# Reading a nanobody interface with the Shigella pilotin

The target is the type 3 secretion system pilotin of Shigella flexneri. The site lies mostly on its strands and partly on loops, mixing hydrophobic side chains with polar and charged ones.

Target sequence: CALKSSSNSEKEWHIVPVSKDYFSIPNDLLWSFNTTNKSINVYSKCISGKAVYSFNAGKFMGNFNVKEVDGCFMDAQKIAIDKLFSMLKDGVVLKGNKINDTILIEKDGEVKLKLIRGI

Starting nanobody (VHH, 123 residues): EVQVVESGGGLVQPGGSLRLSCAASGFTSTSTYYFMAWYRQAPGNQHERVAIITYNDFTKYPDSVKGRFTISRDNAKNTGYLQMNSLKSEDTAVYYCARLDVDLKSPDNYYYWGQGTQVTVSS

The two are predicted to dock like this:
């Protein structure tokens, strides 16, 4: 008997780093999309990054307004988070796999992150 | 072949506790890049995810079980667990373990689902 994703977390995506630049991403950092108003929140207990994003022909861009709790992150985590928001500001390619509820985030032809919603 | 198998279900009185196990086997090596989740389905209801643990140990629970259920795992044993405390009649359901192994090289991931274990909470 196969089960599909739960409705109580439908809009939240977990980050799995692929490039080592992102291995220090905090373990509670989540993405939430609202496709109606094209908004995104990348958040945890310690940070909220919000943007109105553009998404055309697979290219995703967002200039994030970031609010961070002081002293909550180690230096390596801050560097990885800053790289994440800088990459999204510059623009990335999203490739999706609807069957597995997975989005790959690519920059310059290289996969940097996976976003995983389904399990 | 890879399989996940649930165990630890049974009959328990309200207020009681159970610990479910989800054993994964058939791997050629131990992996730490996987998610695990527990789902339940009662007759006549939609399935519900009651716990998730991410590859890097972040956990999340719906309000219906938060504070009563705890997901955990032992990566060396490829085994996940669901500790269920303060059980209520509403928790009666078949409980399913789900495991998602992440392939870092492609968009594909590998999903494994067990056959379920019955939990019945009744006087």
């Amino acid at each position: 008997c196969a089960l599909k994703s739960s409705s109580n977390s439908e809009k939240e995506w977990h980050i799995v780093p692929v490039s080592k630049d992102y291995f220090s991403i905090p373990n509670d950092l989540l993405w939430s999309f609202n496709t109606t108003n094209k908004s995104i929140n990348v958040y945890s207990k310690c940070i909220s990054g919000k943007a109105v994003y553009s998404f055309n022909a697979g290219k995703f861009m967002g200039n994030f307004n970031v609010k961070e709790v002081d002293g909550c992150f180690m230096d390596a985590q801050k560097i990885a988070i800053d790289k994440l928001f800088s990459m999204l500001k510059d623009g990335v390619v999203l490739k999706g796999n609807k069957i597995n509820d997975t989005i790959l985030i690519e920059k310059d032809g290289e996969v940097k992150l996976k976003l995983i919603r389904g399990i | 072949e890879v399989q996940v198998v649930e165990s630890g279900g049974g009959l328990v009185q309200p207020g009681g506790s159970l610990r479910l196990s989800c054993a994964a086997s058939g791997f050629t090596s131990t992996s730490t890049y996987y998610f695990m989740a527990w789902y339940r389905q009662a007759p006549g209801n939609q399935h519900e995810r009651v716990a998730i643990i991410t590859y890097n140990d972040f956990t999340k629970y719906p309000d219906s079980v938060k504070g009563r259920f705890t997901i955990s795992r032992d990566n060396a044993k490829n085994t996940g667990y669901l500790q269920m405390n303060s059980l209520k009649s509403e928790d009666t359901a078949v409980y399913y373990c789900a495991r998602l192994d992440v392939d870092l090289k492609s968009p594909d991931n590998y999903y494994y689902w067990g056959q379920g274990t019955q939990v019945t909470v009744s006087s």

Every complex described here is a computed model, and every binding outcome is a prediction rather than a measurement. Numbering is sequential along each chain, not by an antibody scheme, and residues belong to the binder unless labelled as the target's. Each mutant is made from, and compared with, the best design so far, called the reference.

## CDR3 and CDR2 contacts

In CDR3, L100 rests against target I116 and I119, while N109 hydrogen-bonds to target T102 and K114. What does L100I+N109F do?

Prediction: The mutant scores below the reference. It has no reliable modelled pose, so its contacts cannot explain why. Phenylalanine cannot make asparagine's side-chain hydrogen bonds, a plausible cost, but neither swap is tested alone.

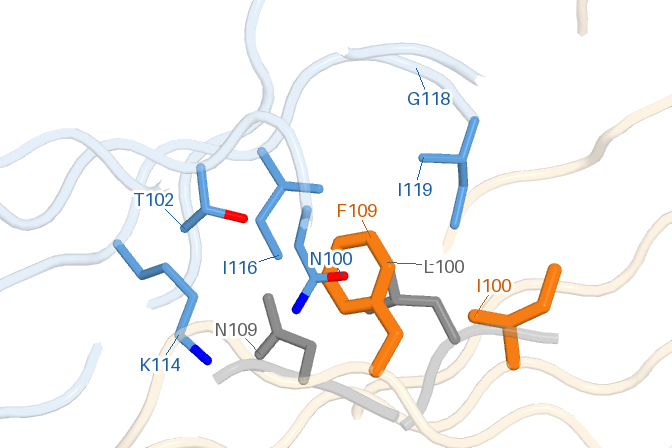
L100I+N109F near target T102, K114, I116 and I119, with old side chains gray, new ones orange and target residues blue. Dashes in these pictures mark polar contacts in a single prediction; the discussion ignores those that don't recur across predictions.

K60 in CDR2 forms a salt bridge with target E12, and P107 in CDR3 touches target L104. How does K60R+P107V fare?

Prediction: The pair is predicted to improve binding and becomes the reference. R60 keeps the salt bridge. V107 retains target L104, adds target G96 and N97, and makes a backbone hydrogen bond with target N100. Framework R49 also gains a hydrogen bond to the backbone of target I119. Valine's broader fit may help, though arginine could contribute too.

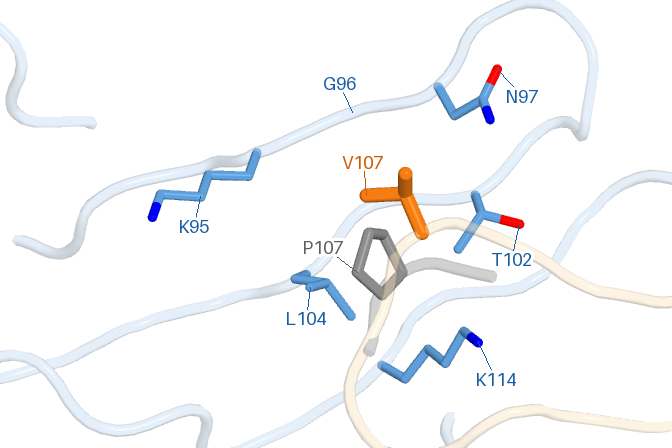
P107V beside target G96, N97 and L104.

T32 in CDR1 has no steady target contact, whereas V107 meets target G96, N97, N100 and L104. What follows from T32N+V107P?

Prediction: Predicted binding is weaker, and the reference stays. N32 also lacks a steady partner. P107 keeps target L104 and makes a backbone hydrogen bond with target T102, but leaves target G96 and N97. That narrower packing is the likelier cause.

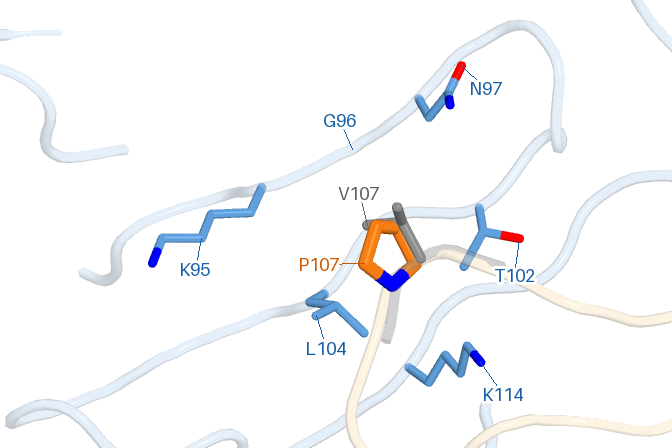
V107P among target G96, N97, T102 and L104.

Next to V107 and its patch around target L104, S106 makes a backbone hydrogen bond with target K114. What is the effect of S106W+V107Q?

Prediction: This mutant scores far below the reference, and its placement is too uncertain to read contacts from. Bulky tryptophan may crowd the loop, or polar glutamine may suit the patch poorly.

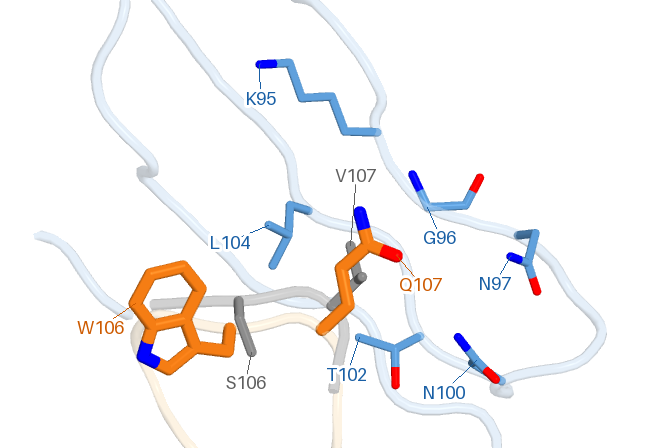
S106W+V107Q near target G96, N97, N100 and L104.

F58 in CDR2 lies against target loop residues N27 and D28. How does F58L compare?

Prediction: The swap is predicted to impair binding and is dropped. L58 keeps target D28 but loses target N27, and nearby T54 loses target H14. A broad aromatic ring probably covers this surface better than leucine does.

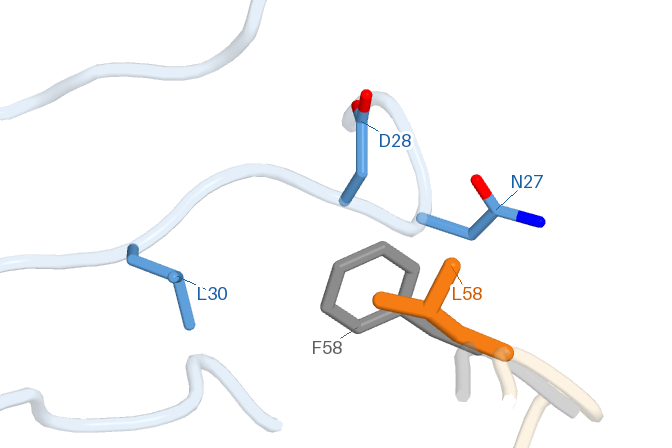
F58L beside target N27, D28 and L30.

## CDR3 around target K114 and L104

V107 sits against target G96, N97 and L104, and N109 hydrogen-bonds to target T102 and K114. What happens with V107P+N109Y?

Prediction: Predicted binding is much weaker, and no dependable pose emerges. Proline at 107 and an aromatic residue at 109 each appear in an earlier losing mutant. Reduced packing and lost hydrogen bonds may combine here, but that is an inference.

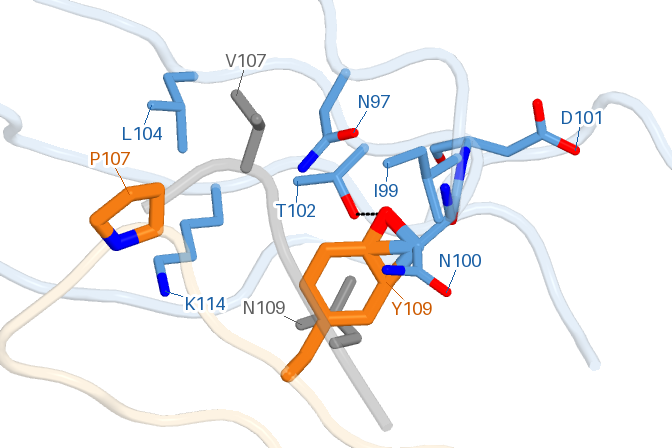
V107P+N109Y near target N97, T102, L104 and K114.

D103 makes a backbone hydrogen bond with target K114. What does D103E, which lengthens the side chain by one carbon, do?

Prediction: It scores above the reference and is carried forward. E103 keeps the backbone bond, and K105 gains contact with target V18. No new contact at 103 explains the gain, but the longer acid may let the loop settle differently.

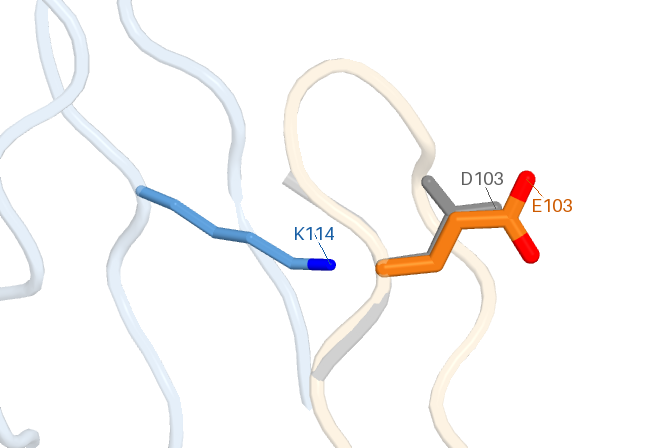
D103E beside target K114.

With E103 bonded to target K114 and K105 touching target V18, how does E103D+K105D fare?

Prediction: The pair is predicted to impair binding greatly. D103 keeps the backbone bond, but D105 only grazes target V18. Undoing D103E probably accounts for some of the loss, and short, charged aspartate seems a poor substitute for lysine's long hydrocarbon stem against valine.

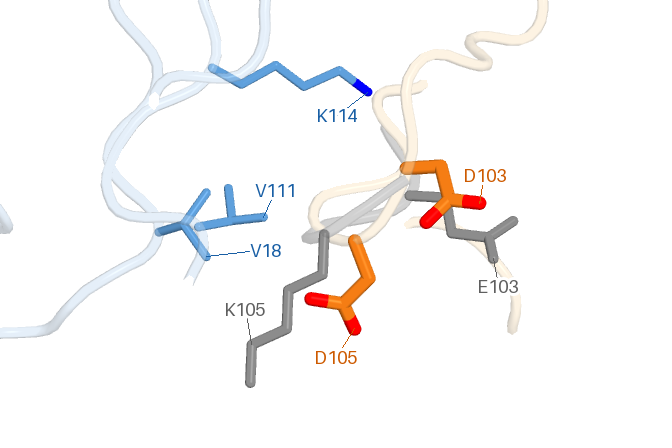
E103D+K105D near target V18, V111 and K114.

L100 now touches only target I119, while E103 holds its backbone bond with target K114. What comes of L100V+E103S?

Prediction: The mutant scores below the reference. Both contacts survive, but A37 and R49 lose theirs with target I119. The smaller valine may loosen packing there, or serine may forfeit glutamate's advantage; the two effects cannot be separated.

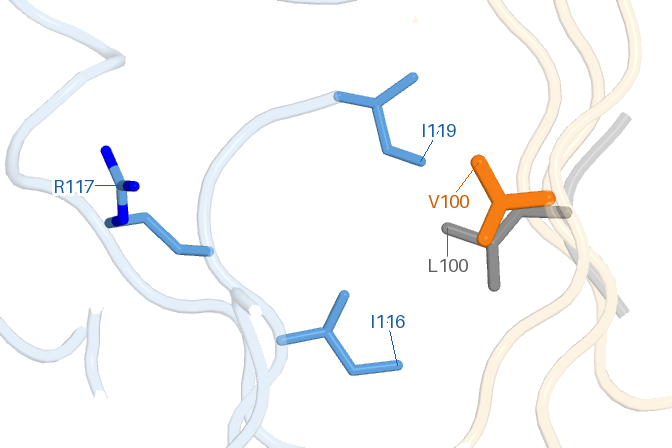
L100V near target I116, R117 and I119.

In the current reference, V107 touches target L104 and makes a backbone hydrogen bond with target T102. What does V107D do?

Prediction: Predicted binding is far weaker. D107 still reaches target L104, and both touches target N97 and makes a backbone bond with it, so contacts alone do not explain the drop. The likely cost is stripping water from a charged group beside a leucine.

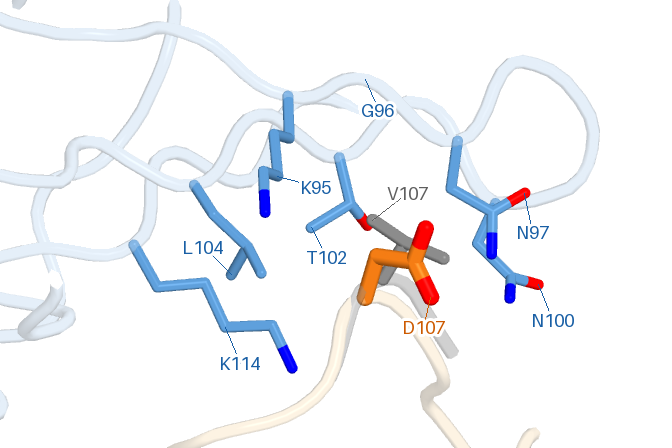
V107D among target N97, T102 and L104.

V102 lies against target K114 and I116, and Y111 hydrogen-bonds to the backbone of target R117. How does V102Y+Y111I compare?

Prediction: It scores about level with the reference, which stays. Y102 adds target V16, and I111 trades the hydrogen bond for contact with target I119. Meanwhile V107 and N109 lose bonds with target T102, and D108 loses one with target K114. Gains and losses may cancel.

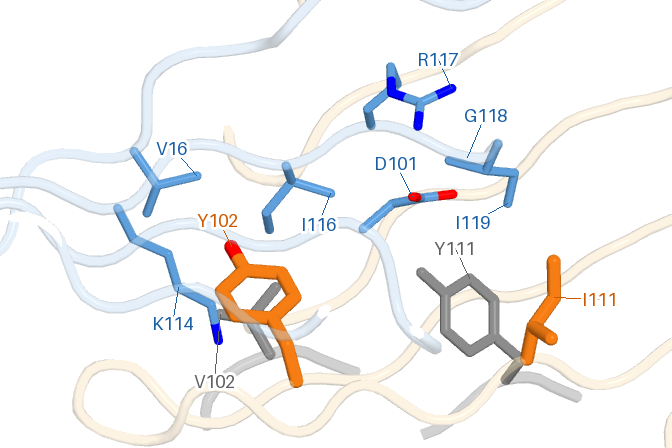
V102Y+Y111I near target V16, K114, I116, R117 and I119.

E103 bonds with target K114, and V107 meets target T102 and L104. What is the effect of restoring the starting residues with E103D+V107P?

Prediction: The mutant scores far below the reference. D103 keeps its bond, and P107 touches target L104 with a backbone bond to target N97. However, K105 leaves target V18 and R49 loses its bond to target I119. Both contacts arrive with the earlier gains, suggesting that these positions influence how the binder sits.

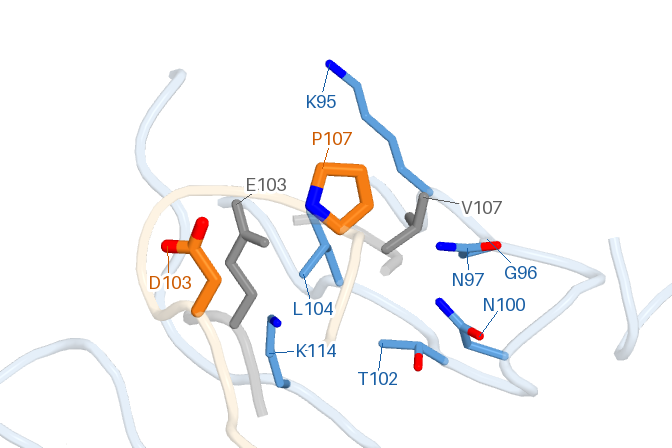
E103D+V107P near target N97, T102, L104 and K114.

## CDR1, the base of CDR3 and CDR2

T32 has no steady partner on the target, and L100 touches target I119. What happens with T32N+L100I?

Prediction: Predicted binding is stronger, making this the reference. Neither new residue holds a steady target contact. R49, however, now lies against target I119 and hydrogen-bonds to the backbones of target R117 and G118, so the benefit may be indirect. Each swap also appears in an earlier losing pair, which shows why a pair's result cannot be assigned to either member.

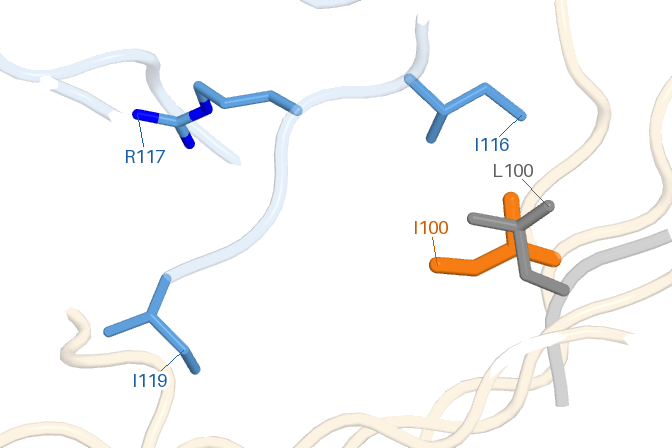
L100I near target I116, R117 and I119.

Y33 in CDR1 touches target V16, and F58 now spans target H14, N27, D28 and L30. How does Y33F+F58L fare?

Prediction: The pair is predicted to impair binding severely. F33 keeps target V16, but L58 retains only target D28, and R49 loses its bonds to target R117 and G118. Since F58L alone is unfavorable, losing that ring probably matters; removing the hydroxyl at 33 may add to the cost.

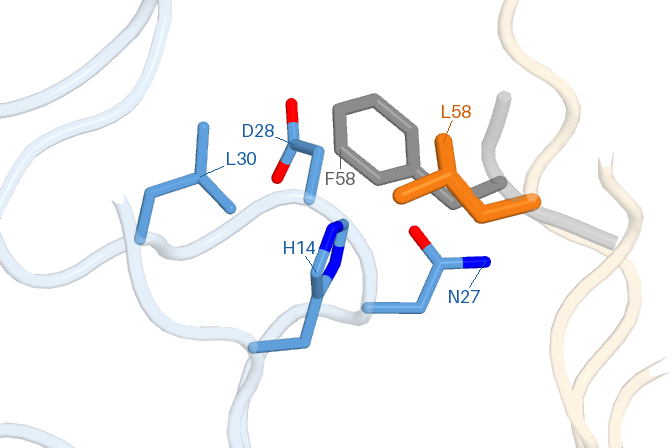
F58L beside target H14, N27, D28 and L30.

## What this target wants from a binder

The best design carries T32N+K60R+L100I+D103E+P107V. It scores far above the start, and its interface is modelled with moderate confidence.

Final sequence: EVQVVESGGGLVQPGGSLRLSCAASGFTSTSNYYFMAWYRQAPGNQHERVAIITYNDFTRYPDSVKGRFTISRDNAKNTGYLQMNSLKSEDTAVYYCARIDVELKSVDNYYYWGQGTQVTVSS

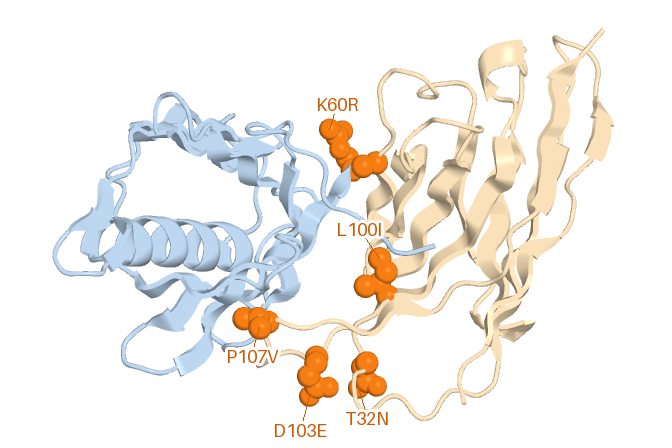
The final complex, with the target pale blue, the binder pale orange and side chains that differ from the start as orange spheres.

The clearest preferences come from single swaps. The predictions favor aromatic phenylalanine over leucine at 58, against target H14, N27, D28 and L30. They favor nonpolar valine over aspartate at 107, beside target L104, and glutamate over aspartate at 103.

With less certainty, they favor keeping a long side chain at 105 for target V18 and a small hydrogen-bonding one at 109 for target T102 and K114. The best model also pairs positive R60 with target E12 and holds target K114 through backbone bonds from 103, 106 and 108. Aromatic Y33, F35 and Y55 cover target V16, while R49 engages the target's C-terminal end. N32 and I100 are supported only as a pair.

The predictions argue against a negative charge at 107 or losing the ring at 58. Proline or glutamine at 107, aspartate at 105, tryptophan at 106 and aromatics at 109 also look unfavorable, though each is introduced only alongside another swap.